Side-chain swaps in an antibody against nitrogen regulatory protein P-II

The surface this antibody covers on nitrogen regulatory protein P-II consists of two helical stretches and a short loop, with hydrophobic side chains set among acidic and amide-bearing ones.

Target sequence: MKKVEAIIHSYKIEEVKLALVNVGIIGMTISELKGFGSQKGVTTRYRGSEYKVEFLPKIKVEIVVDDEQADYIVQQISLAARTGEIGDGKIFVRPINNVIRIRTNEQGIAAM

Starting antibody Fv: VH: EVTLKESGPALVKPTQTLTLTCTFSGFSKSKSFGVLGWIRQPPGKALEWLANILISNQKAYNPSLKNRLTISKDTSKNQVVLTMTNMDPVDTATYYCARLYFFSFDVWGQGTMVTVSS VL: DIQMTQSPSSLSASVGDRVTITCLASEDIYHFLAWYQQKPGKAPKLLIYAVDNLESGVPSRFSGSGSGTDYTLTISSLQPEDFATYYCQQLLMQTVTFGGGTKVEIK

In silico complex, binder last:
């Protein structure tokens, strides 16, 4: 099993959600974040100095999928979130050992 | 390279159940074939989507036909199967299997013609 | 469900002509629109996905545009191999709808 974590532009959440729903993902979690890195020139001024570093709204989307589906899901998220500009974000993929459904105590693939 | 091939009967009598099989093979850069679906086209008419089998074996059906359709996937045989009940002459069409990739069908089978007549 | 109204239903054109085909969606489809070409007796072929992205191997004379509910396929200079039927397609909330098709014929 893989956990897929995507950090994307906040304004891309609807497109990413629709892309994932359209292929059958029904369980995802999102987190609202602030982040910075290489970004479009946003300039603010304080006491005659120019500041270009500021946190921008981001969304983290988290999904657990079978190993065999991870690449397909990464491609759907990547295409939905892409603008071609600096700051499009990143997708992290990591193995996970187990998933446990809290309501039923189902484990592994059965809990997904 | 992903390839898809439809198989099933060329002739079906009215009221019978149609069973179509799509056999898929080859590799994309993804090891998953993703979402597979069925589209039909009556002679001289427009394309009509029937069903998709989604990841995690969820299913989506054309709402106007959903009571007649069943789609399933057997990954051990590399097959997707469509069943359509209570066939009628208006269901005469070419039936295509296709792969859905990013909101569009990028790989299609050659299609199989199904005639429904008494 | 989302309705796709494709126009015109047919057109006649000459080699070298600029051809424009439109699709109107009954509601916003969020750039989830594809265009297909179909020649007689053959399966449809994906031309353009996500409004304006050319599928691999598709000539640059094909282009797509639009947003919201209004979408357009343009062939900048029609070639003999472009005489075919064209379909638009949307996918939203797991439901697929095709347009009614546009047959492009030799004038």
């Amino acid at each position: 099993m893989k956990k897929v974590e995507a950090i994307i532009h906040s304004y891309k959440i609807e497109e990413v959600k629709l892309a994932l729903v359209n292929v059958g993902i029904i369980g995802m979690t999102i987190s609202e974040l602030k982040g910075f890195g290489s970004q479009k020139g946003v300039t603010t001024r304080y006491r005659g100095s120019e500041y270009k570093v500021e946190f921008l709204p981001k969304i983290k989307v988290e999904i657990v999928v079978d190993d065999e589906q991870a690449d397909y899901i990464v491609q759907q998220i990547s295409l939905a979130a892409r603008t071609g500009e600096i700051g499009d974000g990143k997708i992290f993929v990591r193995p996970i050992n187990n998933v446990i459904r809290i309501r039923t105590n189902e484990q592994g693939i059965a809990a997904m | 390279e992903v390839t898809l091939k439809e198989s099933g009967p060329a002739l079906v009598k009215p009221t019978q159940t149609l069973t179509l099989t799509c056999t898929f093979s080859g590799f994309s850069k993804s090891k998953s074939f993703g979402v597979l679906g069925w589209i039909r086209q009556p002679p001289g008419k427009a394309l009509e989507w029937l069903a998709n089998i989604l990841i995690s074996n969820q299913k989506a059906y054309n709402p106007s036909l959903k009571n007649r359709l069943t789609i399933s996937k057997d990954t051990s045989k590399n097959q997707v199967v469509l069943t359509m009940t209570n066939m009628d002459p208006v269901d005469t069409a070419t039936y295509y299997c296709a792969r859905l990739y990013f909101f569009s069908f990028d790989v299609w089978g050659q299609g199989t013609m199904v005639t429904v007549s008494s | 469900d989302i309705q796709m109204t494709q126009s015109p239903s047919s057109l006649s054109a000459s080699v070298g002509d600029r051809v424009t085909i439109t699709c109107l969606a009954s509601e916003d489809i969020y750039h989830f629109l594809a265009w297909y070409q179909q020649k007689p007796g053959k399966a449809p072929k994906l031309l353009i996905y996500a409004v304006d992205n050319l599928e691999s191997g598709v000539p640059s004379r094909f282009s797509g545009s639009g947003s919201g509910t209004d979408y357009t396929l343009t062939i900048s200079s029609l070639q003999p191999e472009d005489f075919a039927t064209y379909y638009c397609q949307q996918l939203l909330m797991q439901t697929v709808t095709f347009g009614g098709g546009t047959k492009v014929e030799i004038k």

Antibody residues carry HC or LC for the heavy or light chain, and residues without a prefix belong to the target. Numbering runs sequentially along each chain. All structures are predicted, and all outcomes are computed at their interfaces rather than measured.

At the start, the heavy chain covers V23 to I25 and the helix around Y72, while the light chain lies along E15 to N22. Each round is compared with the reference, the best design so far.

1. What happens with HC I55D, HC S56D and LC Q94A together? Computed binding goes down sharply. In the reference, HC I55 nestles against V23, G24, I25, Y72 and I73, and LC Q94 hydrogen-bonds to the V21 backbone. The variant has no reliable pose, so the cost of burying a charge is only a plausible explanation.

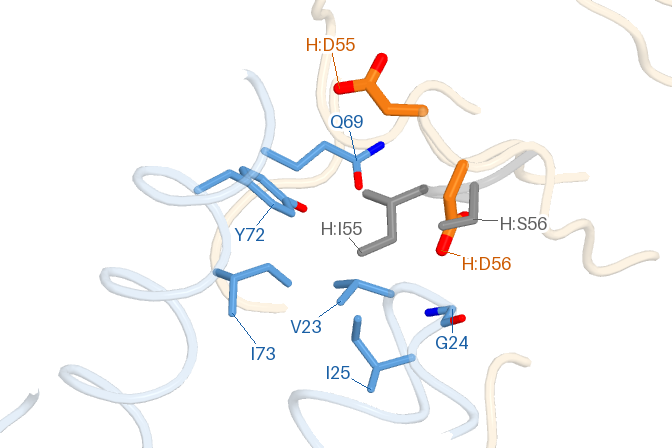
HC I55D and HC S56D are overlaid on the reference pose near V23, I25 and Y72, with old side chains gray, new ones orange and target residues blue. Each close-up shows one of several predicted models, with close polar atoms joined by dashes; a bond that most other predictions lack is treated as absent in the text.

2. How does LC F32H fare alone? It is predicted to be harmless, and the reference stays. Phenylalanine rests against E15 and L18, whereas histidine hydrogen-bonds to E15, apparently an even trade of packing for a polar contact.

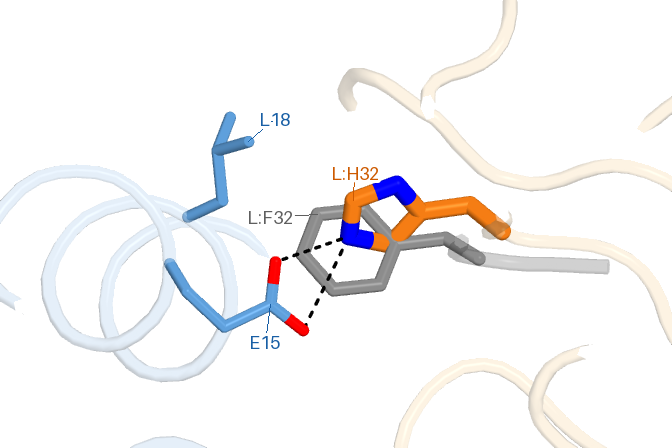
LC F32H is shown with E15 and L18.

3. What about HC I55H, HC S56K and HC F102W? The trio ranks far lower and cannot be placed on the target with confidence. Histidine may fit poorly where isoleucine meets I25 and I73, or tryptophan may crowd L79 and A80, but these effects cannot be separated.

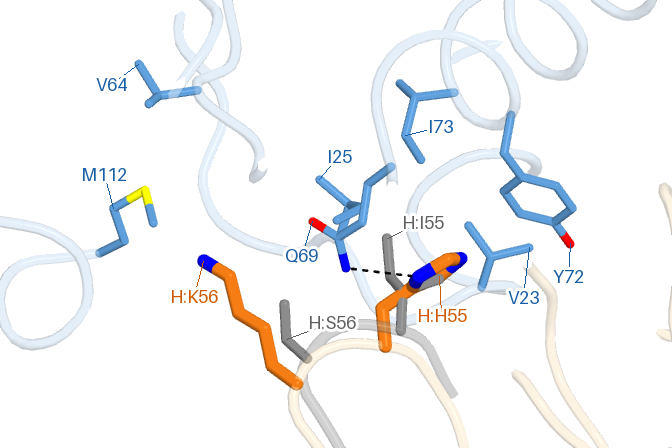
HC I55H and HC S56K appear with V23, I25, Q69, Y72 and I73.

4. Does removing a ring with HC F102V matter? Computed binding holds steady, and the swap is not kept. Valine gives up A80 but retains the L79 contact and the backbone hydrogen bond to Q76, so the ring seems dispensable.

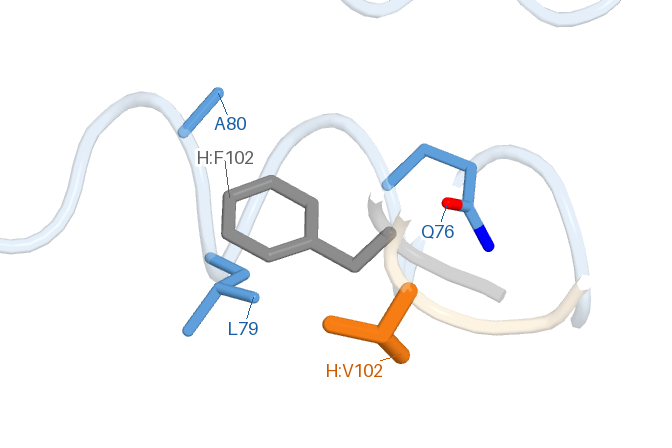
HC F102V is shown beside Q76, L79 and A80.

5. Where do HC K29N, HC G34R and HC I55V take the design? It underperforms in silico. The arginine forms a salt bridge with E68, and valine keeps the backbone bond to V23, yet neither it nor HC V35 still packs against V23. HC N29 loses a faint touch on D71. The new charge pair may not repay the lost packing.

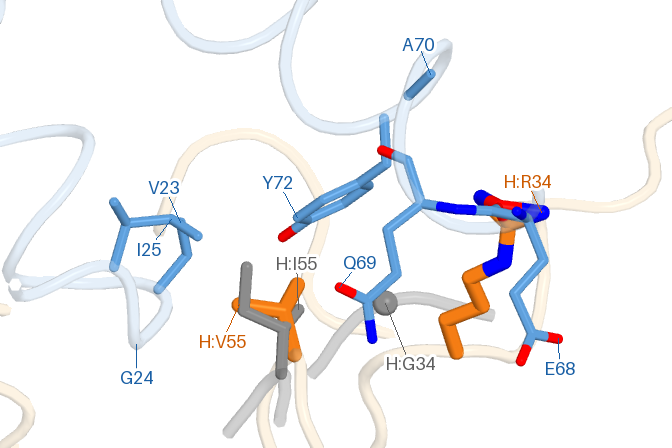
HC I55V and HC G34R appear with V23, I25, E68 and Y72.

6. And if the swaps are HC S30R, HC G34M and HC I55T? This set is predicted to diminish binding. Neither arginine nor methionine finds a lasting partner. Threonine adds hydrogen bonds to the V23 and G24 backbones but loses I25, Y72 and I73, suggesting that polar bonds substitute poorly for hydrophobic contact here.

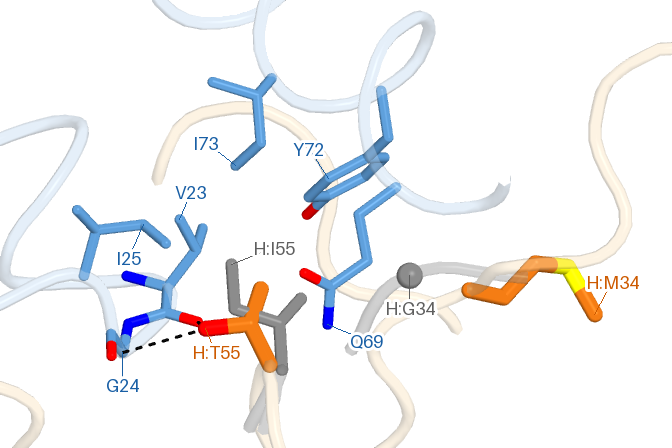
HC I55T and HC G34M appear with V23, G24, I25 and Y72.

7. What follows from HC F33P, HC S56G and HC Q58R? Computed binding goes up, and this becomes the reference. HC R58 lies against I26, whereas the glutamine bonds to the G24 backbone. Proline grazes Y72, glycine has no stable contact, and HC S32 gains a hydrogen bond to Q69. Proline and glycine may reshape their loops, though no single swap can claim the gain.

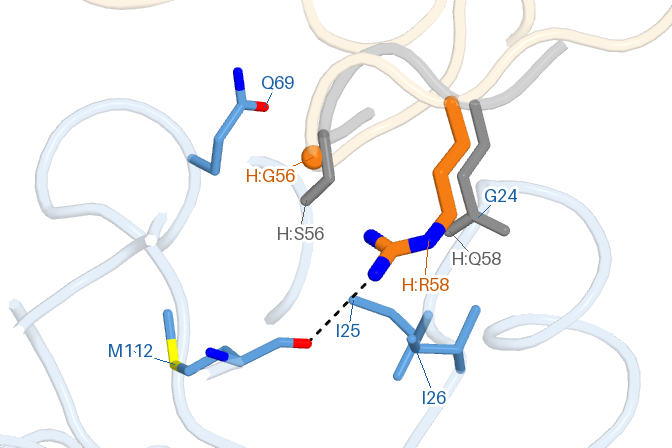
HC Q58R and HC S56G are shown with G24, I26 and Q69.

8. How do HC K31H, HC I55S and HC R58V compare? They rank far lower. Histidine lets go of D71, valine reaches G24 instead of I26, and serine loses I25 along with both the packing and the backbone bond at V23. The smaller side chains probably loosen the hold on the target's loop.

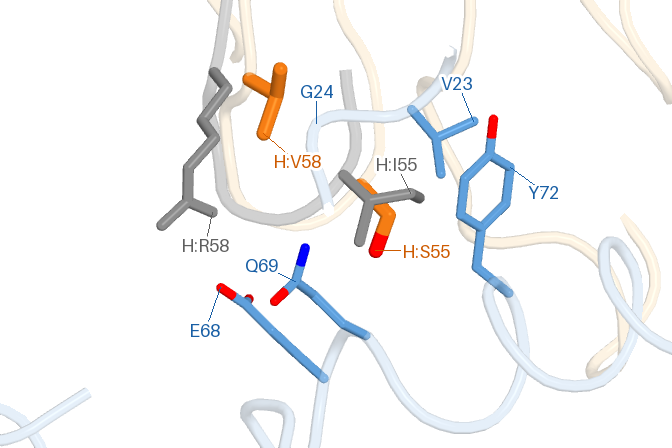
HC I55S and HC R58V appear near V23, G24 and Y72, with the reference overlaid on the new pose.

9. Does HC K31R, which conserves charge, make a difference? The ranking is essentially unchanged, and lysine stays. Contact with D71 gives way to a hydrogen bond with the D67 backbone, seemingly of similar worth.

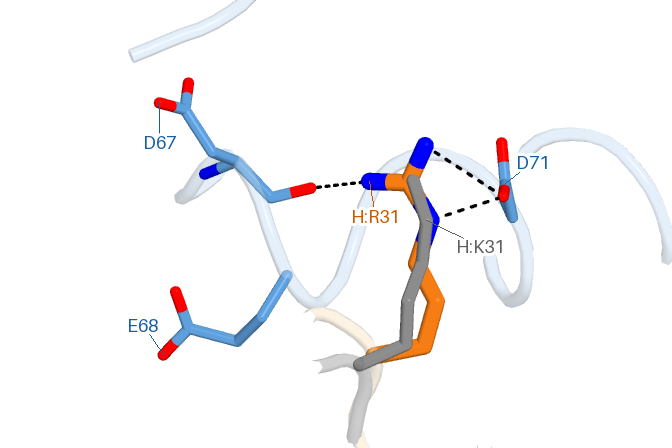
HC K31R is shown with D67, E68 and D71.

10. What does the added bulk of HC L100W do? It is predicted to be harmless, and is not carried forward. Both residues bond to Y72 through their backbone, which may explain the tolerance, although HC F102 loses its bond to Q76.

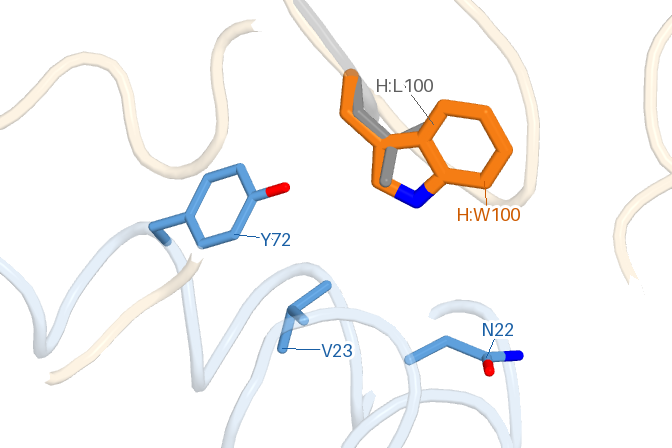
HC L100W appears beside N22, V23 and Y72.

11. How does the interface take HC S32N, HC V35Q and HC L100D? The combination is predicted to be harmful. Asparagine touches Y72 but forfeits serine's bonds to E68 and Q69. Glutamine keeps V23 but loses Y72, and aspartate drops the backbone bond to Y72. That aromatic ring may prefer nonpolar neighbours.

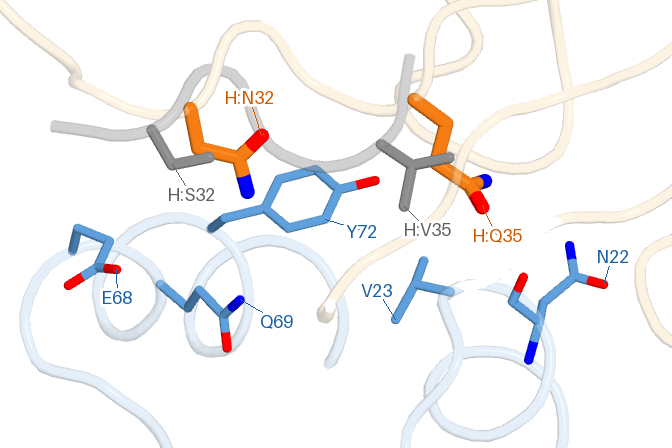
HC S32N and HC V35Q are shown with V23, E68, Q69 and Y72.

12. What should we expect of HC I55E, LC L91F and LC L92W? Computed binding goes down. The pose shifts, and glutamate keeps only Y72 of isoleucine's partners. Both new aromatics engage N22, but HC V35 and HC L54 leave V23. Either the charge or the added bulk could be responsible.

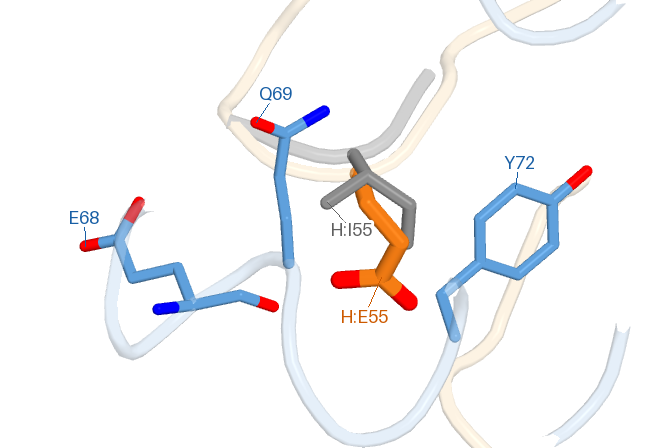
HC I55E appears near E68, Q69 and Y72, with the reference overlaid on the new pose.

13. Where do HC L100I, HC Y101V and LC L92D land? They rank about level with the reference, which stays. Isoleucine preserves the backbone bond to Y72, valine retains only Q75 of tyrosine's broad footprint, and aspartate leaves L18. Despite some new packing elsewhere, the contacts do not readily explain why this costs so little.

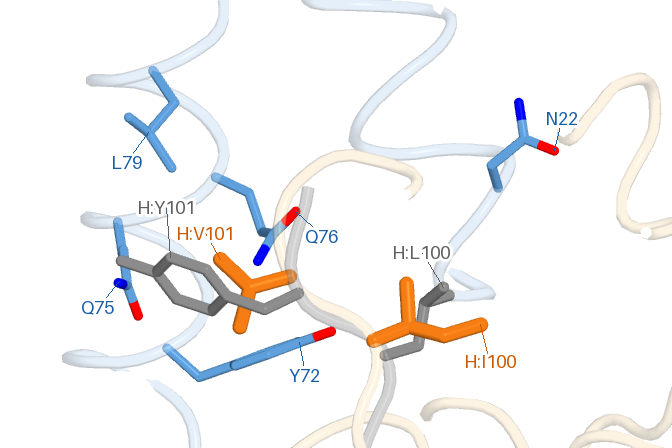
HC Y101V and HC L100I are shown with Y72, Q75, Q76 and L79.

14. What does HC F102L do by itself? It is predicted to boost binding and joins the reference. Leucine keeps L79 and the backbone bond to Q76, trading A80 for packing against Q75 and Q76. HC F103 and LC Y49 now reach L79 as HC Y101 withdraws from it. Since valine makes no difference, leucine's particular length and shape probably suit this helix.

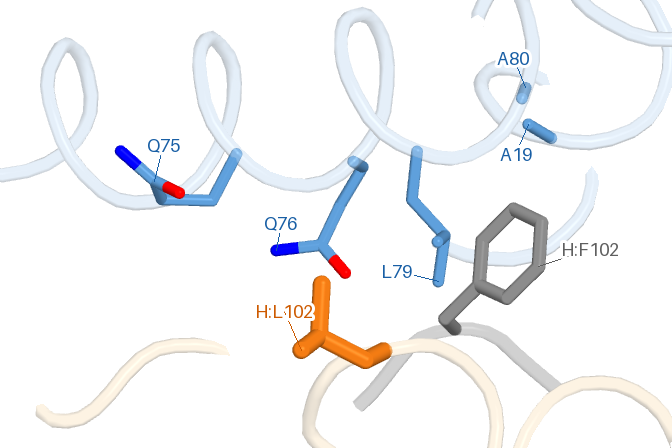
HC F102L appears with Q75, Q76, L79 and A80.

15. What comes of HC L54Q, HC L102Q and LC Y30I? The design underperforms severely in silico, and no dependable pose emerges. In the reference, HC L54 covers V23 and G24, HC L102 meets L79, and LC Y30 leans on L18. Polar amides may suit the leucines' sites poorly, though the lost tyrosine could also matter.

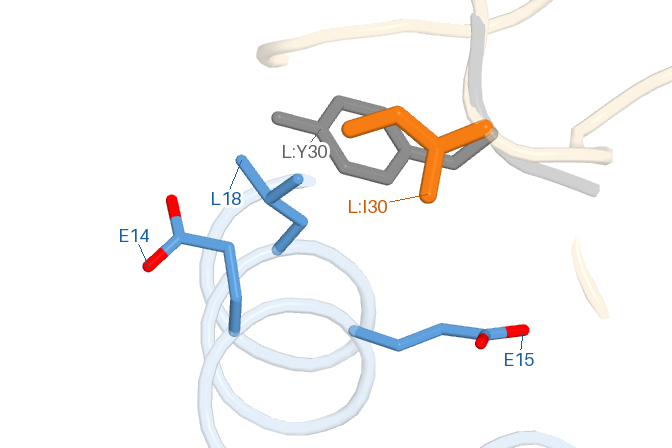
LC Y30I is overlaid on the reference pose beside E14, E15 and L18.

16. Do HC G56N, LC Y30R and LC L91I move the ranking? It stays about the same, and none is kept here. Arginine leaves L18 for E14 and a salt bridge with E15, asparagine skims I25 and Q69, and isoleucine retains the backbone bond to N22. Losses elsewhere, including LC M93 against V21, may offset the charge pair.

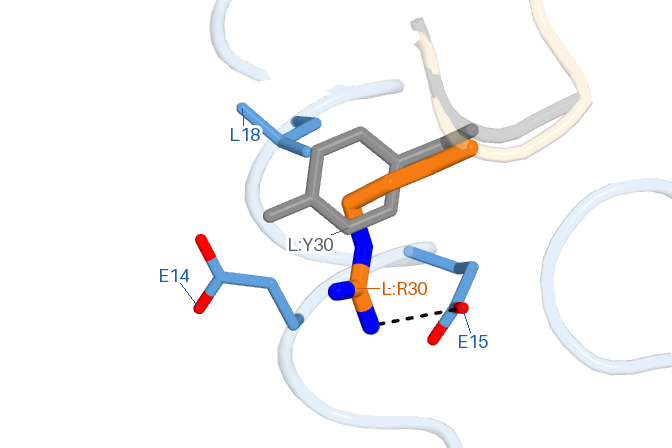
LC Y30R is shown with E14, E15 and L18.

17. How about LC H31I, LC L91I and LC L92I? This set outperforms the reference in silico and replaces it. LC I31 settles against A80, whereas histidine only brushes E15. LC I91 maintains the N22 contacts, and LC I92 eases off L18 as LC M93 takes it up. Hydrophobic cover of A80, now shared by HC F103, may contribute, but no swap is tested alone.

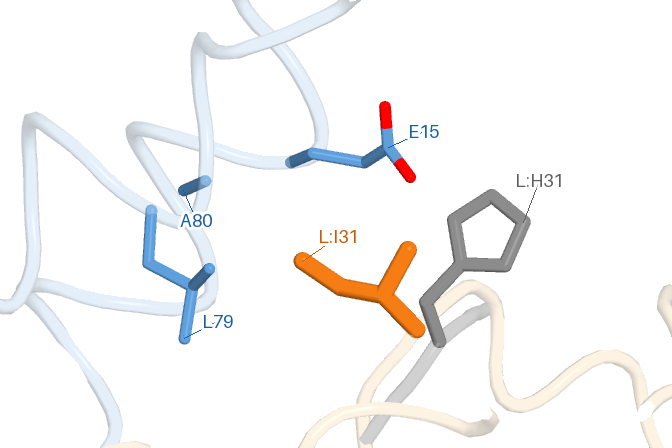
LC H31I appears with E15, L79 and A80.

The design from round 17 is the overall best and ranks far higher than the start. It carries HC F33P, HC S56G, HC Q58R, HC F102L, LC H31I, LC L91I and LC L92I.

Final sequence: VH: EVTLKESGPALVKPTQTLTLTCTFSGFSKSKSPGVLGWIRQPPGKALEWLANILIGNRKAYNPSLKNRLTISKDTSKNQVVLTMTNMDPVDTATYYCARLYLFSFDVWGQGTMVTVSS VL: DIQMTQSPSSLSASVGDRVTITCLASEDIYIFLAWYQQKPGKAPKLLIYAVDNLESGVPSRFSGSGSGTDYTLTISSLQPEDFATYYCQQIIMQTVTFGGGTKVEIK

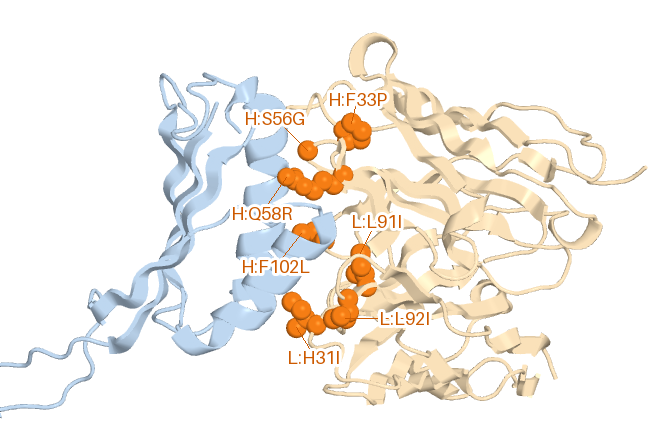
The final complex has the target in pale blue, the binder in pale orange and side chains that differ from the start as orange spheres.

What, then, does this target want? The predictions favor well-fitted hydrophobic side chains supported by hydrogen bonds involving the backbone. Around V23 and Y72, they favor isoleucine at HC 55, flanked by nonpolar HC V35 and HC L54, with the long HC R58 reaching I26. Every replacement of HC I55 ranks lower, although each comes with other swaps. The clearest single preference is leucine at HC 102, against Q75, Q76 and L79. Nearby, HC F103 and LC I31 cover A80, while LC I91, LC M93 and LC Q94 hold N22 through their backbones.

The predictions tolerate some variety at HC 31, HC 100 and LC 32. They disfavor combinations that shrink HC I55 or put polar or charged groups at HC 35, HC 54, HC 55 or HC 102, and designs that add salt bridges to E15 or E68 show no net computed gain.